# Substitutions at a nanobody interface with Immunity protein 53

The nanobody covered a surface of β-strands and adjoining loops on Immunity protein 53 from Pseudomonadota, where acidic side chains lie among hydrophobic ones. All structures and binding effects described here were predicted by a model, and none is an experimental finding.

Target sequence, possibly one domain of the protein: MRDPDHLAWLANWYGLQCDGDWEHQDGIRIETLDNPGWMVTVSLTGTELEARAFTATGSGETMGGDGDPKTRWHDCQVASGEFRGACGVFDLGRVLGIFRDWAESRPG

Starting nanobody: QVQLVESGGGLVQAGGSLRLSCAASGFTSWFYIMHWYRQAPGKEREWVAAIYSLSGLTHYADSVKGRFTISRDNAKNTVYLQMNSLKPEDTAVYYCNVREFGPGGRGTDYWGQGTQVTVSA

A model of the two together, with the target as the first chain:
């Protein structure tokens, strides 16, 4: 695993989207799943990413069928104006990294 | 509410093939997993295969790997189970299941009524 500070990057990206409206209607959600794991939603409406193509990506074993918090997995897509990621307990950094890499990619 | 309708079961000779369908509707969340389970008479229900709503990642029980394939048609919200090289041991009622994850991350399971698959020797 690469050791970049994805949280600091995300905080900076979030700050750049804040215009007095976006952060009241849109924003970022990070929630626990009872699999267990994490669910990440980032609103793309009004951002530079709104129309940027994303290739759905995922990896790992069954997510929640075994109940083991050590099981590594993730599942990510962009749909309905949102980045959407789900992952295992120890995979939040991976999902945030996927978002970061996509957000930093050059438009095609 | 999520509603699930299975179809495609029937009687088939060993070595044959069947394709099961599960038509789903009523999703209220963007994250869910669709599964197939089966239950033979006198046995506990066992998991067979899963497909994820986002990436389409698939997983299989060891007893069916290489013989069964789960797939989906997102336009129809339908999941399929292609069952090849069927054995009498595959005889069971096959159930479609969806685990839908809503706000707060708590999963809710929904079940279909099942479709019978009978494999004769």
């Amino acid at each position: 695993m690469r050791d970049p500070d994805h949280l600091a990057w995300l905080a900076n990206w979030y700050g750049l989207q804040c215009d007095g409206d976006w952060e009241h209607q849109d924003g970022i959600r990070i929630e626990t799943l009872d699999n267990p794991g994490w669910m990440v939603t980032v609103s793309l409406t009004g951002t530079e990413l709104e129309a940027r193509a994303f290739t759905a990506t995922g990896s790992g074993e069954t997510m929640g069928g075994d109940g083991d918090p050590k099981t590594r997995w993730h599942d990510c897509q962009v749909a309905s104006g949102e980045f959407r990621g789900a992952c295992g307990v120890f995979d939040l950094g991976r999902v945030l990294g996927i978002f970061r890499d996509w957000a930093e990619s050059r438009p095609g | 509410q999520v509603q699930l309708v299975e179809s495609g079961g029937g009687l088939v000779q060993a070595g044959g093939s069947l394709r099961l369908s599960c038509a789903a509707s009523g999703f209220t969340s963007w994250f869910y997993i669709m599964h197939w389970y089966r239950q033979a008479p006198g046995k506990e229900r066992e998991w067979v295969a899963a497909i994820y709503s986002l990436s389409g990642l698939t997983h299989y029980a060891d007893s069916v790997k290489g013989r069964f394939t789960i797939s989906r048609d997102n336009a129809k919200n339908t999941v399929y189970l292609q069952m090849n090289s069927l054995k009498p041991e595959d005889t069971a009622v096959y159930y479609c299941n969806v685990r839908e994850f809503g706000p707060g991350g708590r999963g809710t399971d929904y079940w279909g009524q099942g479709t019978q698959v009978t494999v004769s020797a």

Residues are numbered sequentially along each chain rather than by an antibody scheme. All substitutions were in the binder, and each design was built on and compared with the running best.

## CDR2 and its neighbouring loops

The first design was S55N/G102K. In CDR2, S55 had rested on target T57 and hydrogen-bonded to target D75 through both backbone and side chain, while G102 in CDR3 had grazed target M39. The design ranked worse than the start. It could not be placed reliably on the target, so no contacts were available to explain the result.

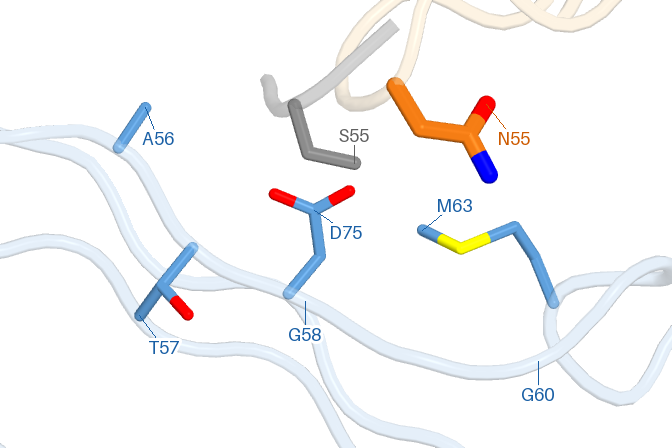
Binder S55N near target T57 and D75, with the old side chain gray, the new one orange and target residues blue. In every panel, a dashed line is a polar contact in that particular model; a bond that most other predictions lack is treated as absent in the text.

I33L/H59F changed I33 in CDR1, which had lain against target M63, and H59 in CDR2, which had hydrogen-bonded to the backbone of target G60 and E61. Predicted affinity increased greatly, and this became the running best. Binder F59 lay along target G60, E61 and T62, whereas binder L33 only brushed the target and binder Y52 lost its contacts with target M63. A nonpolar ring may suit this stretch better than hydrogen bonds that compete with water, although neither substitution was tested alone.

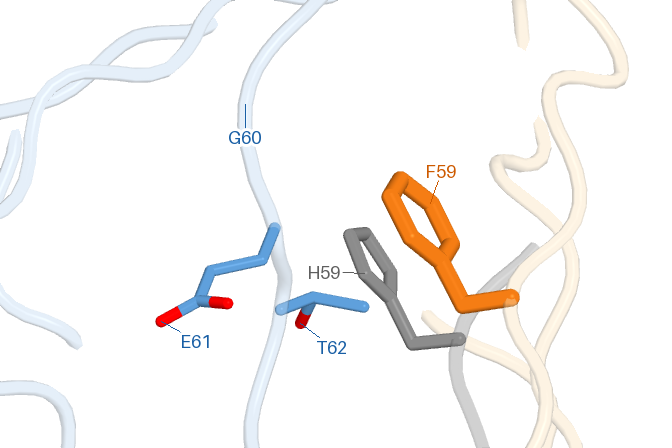
Binder H59F beside target G60, E61 and T62.

S53E/S55P altered two CDR2 serines, the first marginally touching target D75 and the second hydrogen-bonded to it. The design was predicted to bind far worse, and its placement was uncertain. Proline has neither a hydroxyl nor a backbone NH, and glutamate may have been repelled by the aspartate.

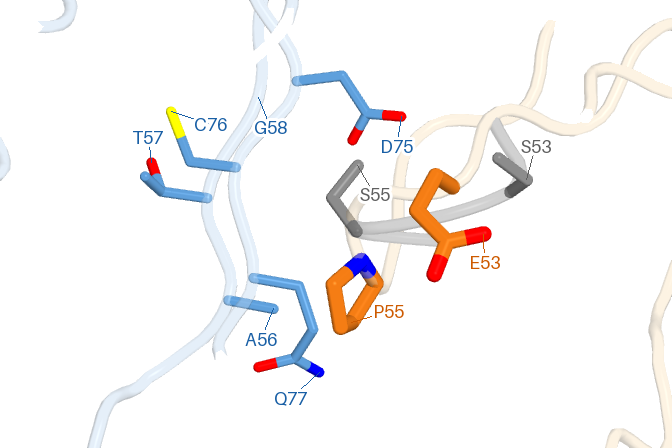
Binder S53E/S55P laid onto the earlier design's pose, near target T57, D75 and Q77.

In H35L/S55R, H35 of CDR1 had made no stable target contact, and S55 had engaged target A56, T57 and D75. Predicted affinity decreased. Binder R55 formed a salt bridge with target D75, but the nanobody shifted and its L54 lost a backbone hydrogen bond to that residue. Accommodating the long arginine may have cost more than the charge pair returned.

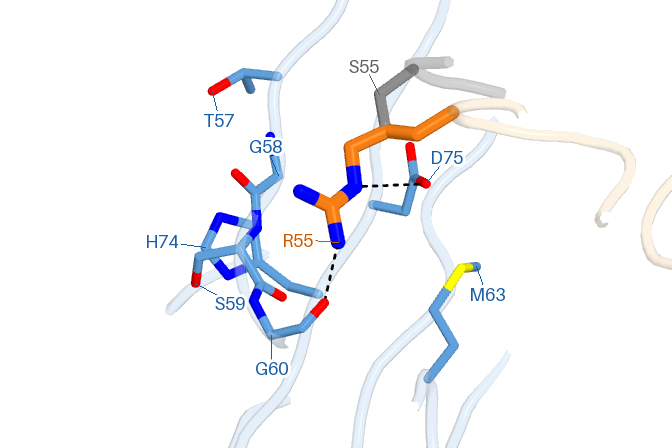
Binder S55R with target G58, H74 and D75.

A50F/L54E replaced two CDR2 residues: A50, which had no persistent partner, and L54, which had lain across target D75, C76, Q77 and R84. The design ranked far worse. Binder F50 found no steady contact, and E54 kept the backbone hydrogen bond to target D75 but no longer rested on C76 or R84. Reduced nonpolar contact and a negative charge beside the aspartate were plausible causes.

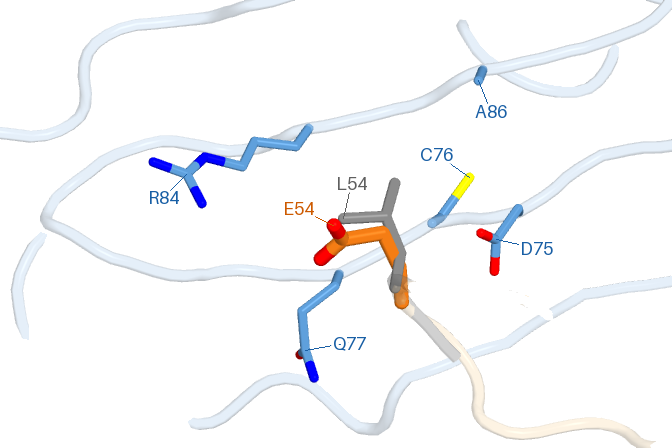
Binder L54E with target D75, C76, Q77 and R84.

S55Q/R106Y lengthened the side chain bonded to target D75 and replaced a CDR3 arginine that had skimmed target D34. The pair was expected to reduce affinity sharply. No dependable pose emerged, but glutamine may have been too long to reproduce the serine's hydrogen bond.

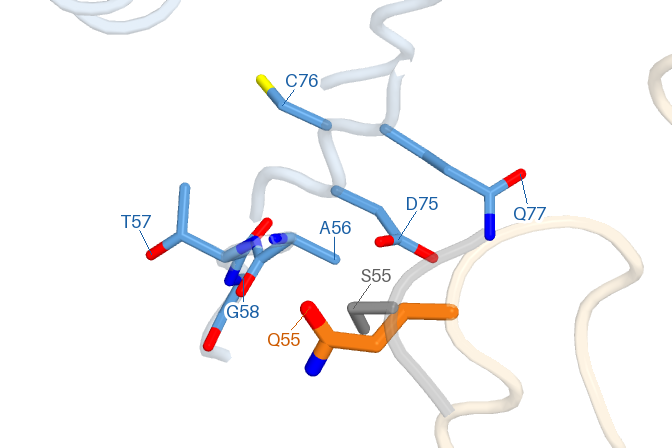
Binder S55Q near target A56, T57 and D75.

## CDR3 at the target's D34 loop

W30Y/R106F changed W30 in CDR1, which had leaned on target M39 and R84, and the same arginine beside target D34. The design was predicted to bind far worse. Binder Y30 retained target R84 but not M39, and binder F106 remained peripheral. In CDR3, R99 lost its salt bridge to target D34 and F101 lost contact with target L33, so the penalty may have been spread over both loops.

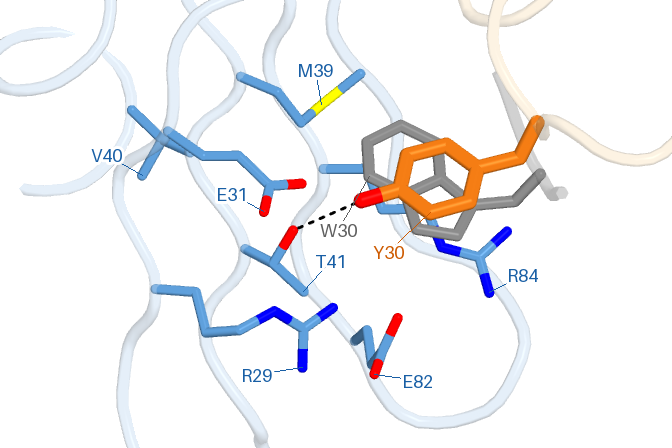
Binder W30Y with target M39, T41 and R84.

Next came S53N/G107A. S53 had lightly touched target D75, and the backbone of G107 in CDR3 had hydrogen-bonded to target D34. The design ranked better, and both substitutions were carried forward. The new residues kept those contacts, while binder Y52 regained target M63 and binder R99 lost its salt bridge to target D34. Alanine may have stiffened CDR3, but the contacts gave no clear explanation.

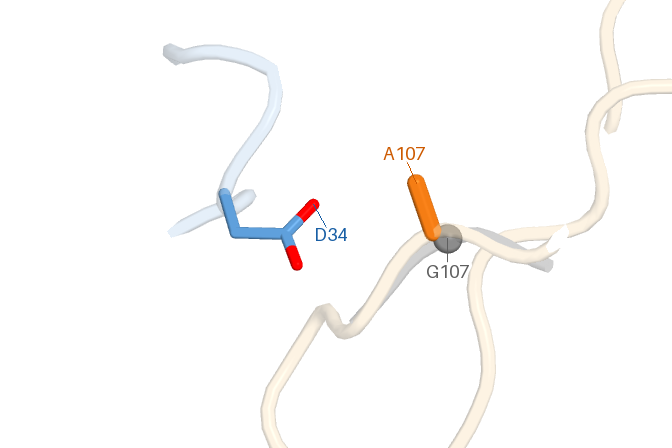
Binder G107A beside target D34.

## CDR2 and CDR3 across the strands and loops

F59H/G104R restored histidine where phenylalanine had covered target G60 through M63, and replaced a CDR3 glycine that had grazed target T32. Predicted affinity decreased steeply. Both new residues made only glancing contacts, and binder A107 lost its hydrogen bond to target D34, suggesting a looser fit at both loops.

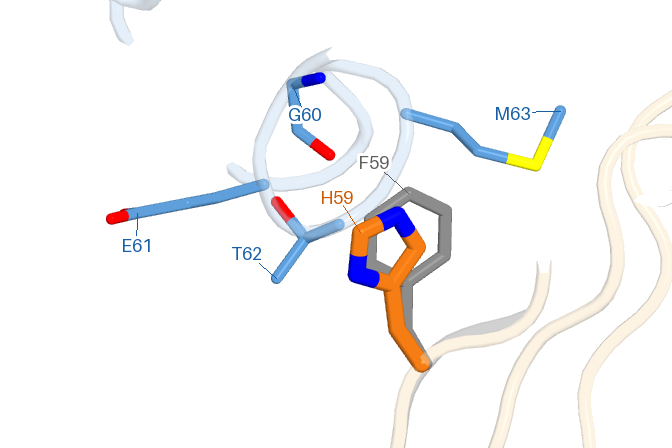
Binder F59H with target G60, E61, T62 and M63.

L54F/R99V changed the leucine lying on target D75 through Q77 and R84, and an arginine that by then hydrogen-bonded to target N35 and the G65 backbone. The design ranked worse. Binder F54 kept the leucine's contacts and added target M39, but binder V99 had no stable partner, and binder F31 lost target W73. These losses may have outweighed anything the ring added.

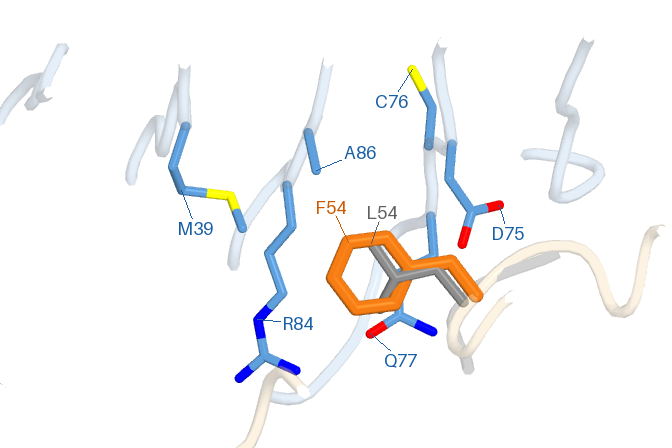
Binder L54F with target M39, D75, Q77 and R84.

L54Y/F101N replaced the same leucine together with F101, which had rested on target L33 and N35. The design was predicted to bind far worse and had no reliable pose. Crowding at binder position 54 or the loss of a hydrophobic ring from CDR3 could have contributed.

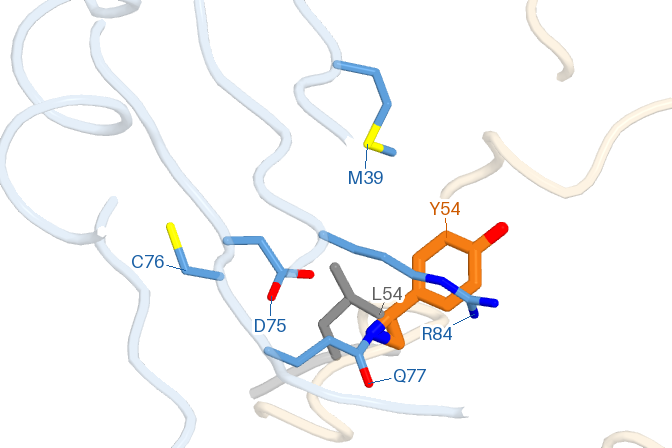
Binder L54Y near target M39, D75 and R84.

F59H/F101Y made two rings more polar, one lying along target G60 through M63 and the other on target L33 and N35. The pair was expected to reduce affinity greatly. Binder H59 hydrogen-bonded to the target G60 backbone but lay only against E61, while binder Y101 kept its contacts and added a hydrogen bond to target N35. The new bonds apparently did not compensate for the narrower packing.

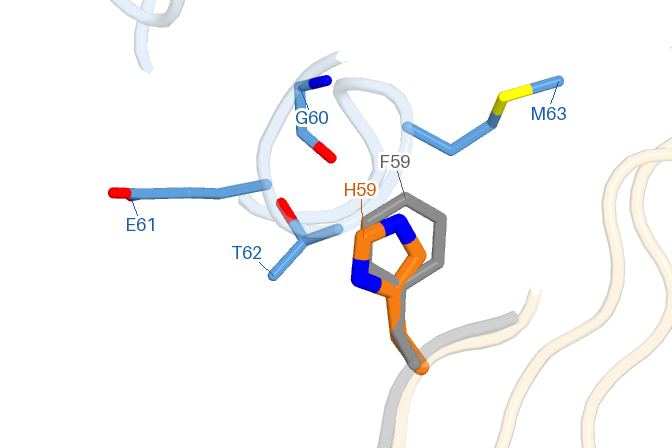
Binder F59H alongside target G60 through M63.

## CDR1, CDR2 and the strand around target D75

L54I/S55L altered the adjacent residues whose backbones had hydrogen-bonded to target D75. The design ranked far worse, and its position on the target was unresolved. Leucine lacks the serine hydroxyl, and β-branched isoleucine may have fitted the turn poorly.

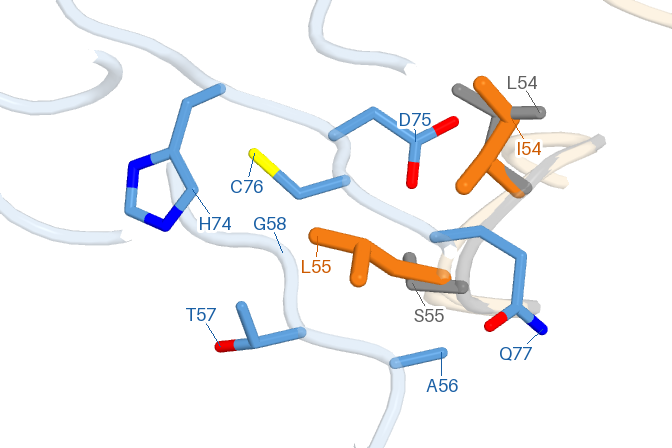
Binder L54I/S55L laid onto the earlier design's pose, near target T57, D75 and Q77.

F31Y/L54E changed F31 in CDR1, which had contacted target W73 and A86, and the leucine beside target D75. Predicted affinity decreased greatly, and no trustworthy pose was found. Both substitutions put polar groups at sites of nonpolar packing, where shedding water would probably be costly.

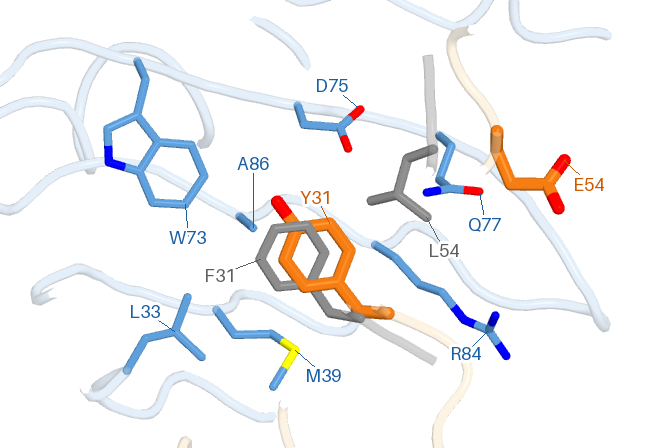
Binder F31Y/L54E near target W73, D75, R84 and A86.

L33I/G56S restored the original isoleucine where binder L33 had touched target M63, and replaced a CDR2 glycine with no lasting target contact. The design was predicted to bind far better and became the running best. Binder I33 and S56 only brushed target N35 and D75, respectively. Elsewhere, binder W30 gained target T41 and G85, and framework W47 reached target T62, while binder A50, Y52 and F59 left target M63. The gain may have reflected a resettling of the interface, and could not be assigned to either substitution.

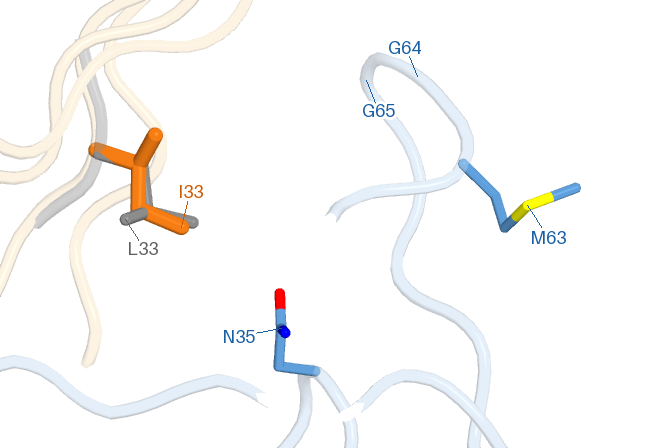
Binder L33I with target N35, M63 and G64.

L54W/F101W enlarged L54, whose backbone now bonded to target D75 and Q77, and F101, which had covered target L33 through N35. The design ranked far worse. It could not be positioned with confidence, possibly because tryptophan was too bulky at one or both sites.

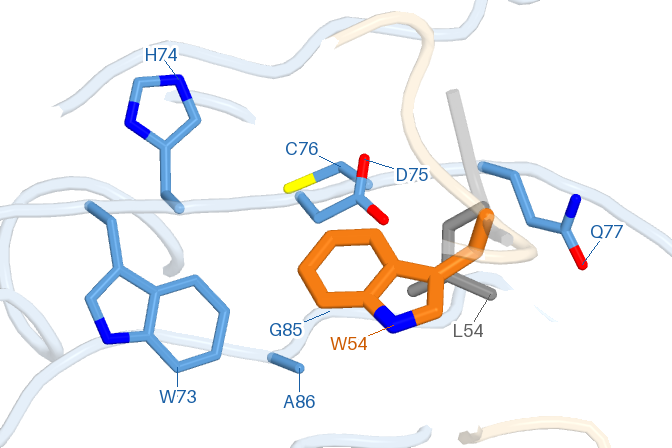
Binder L54W laid onto the earlier design's pose, near target D75, Q77 and G85.

## The interface as a whole

The best design carried S53N/G56S/H59F/G107A relative to the start. It ranked far better than the starting nanobody, and its interface was predicted with confidence.

Final nanobody: QVQLVESGGGLVQAGGSLRLSCAASGFTSWFYIMHWYRQAPGKEREWVAAIYNLSSLTFYADSVKGRFTISRDNAKNTVYLQMNSLKPEDTAVYYCNVREFGPGGRATDYWGQGTQVTVSA

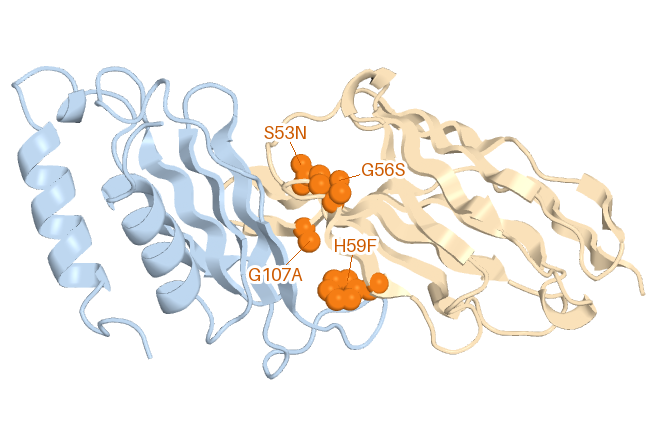
The final complex, with the target pale blue, the binder pale orange and side chains that differ from the start as orange spheres.

Because substitutions came in pairs, preferences at single positions remain inferences. The predictions favored a CDR2 with leucine at 54 and a small, hydrogen-bonding serine at 55, both held against target D75. Every design that replaced either ranked lower. They also favored phenylalanine over histidine at binder position 59, lying along target G60 through T62.

Around this centre, the favored binder kept hydrophobic aromatic side chains: W30 on target M39 and R84, F31 on target W73 and A86, and F101 on target L33 through N35. Framework W47 covered the target loop at T62. CDR3 supplied polar contacts, with R99 pairing with target D66 and the backbones of G104 and G105 bonding to target E31 and D34.

The predictions disfavored designs that put acidic or bulky residues beside target D75, or that made the contacting rings more polar. An added hydrogen bond or salt bridge did not raise predicted affinity in the designs that gained one at binder position 55, 59 or 101 while giving up existing packing.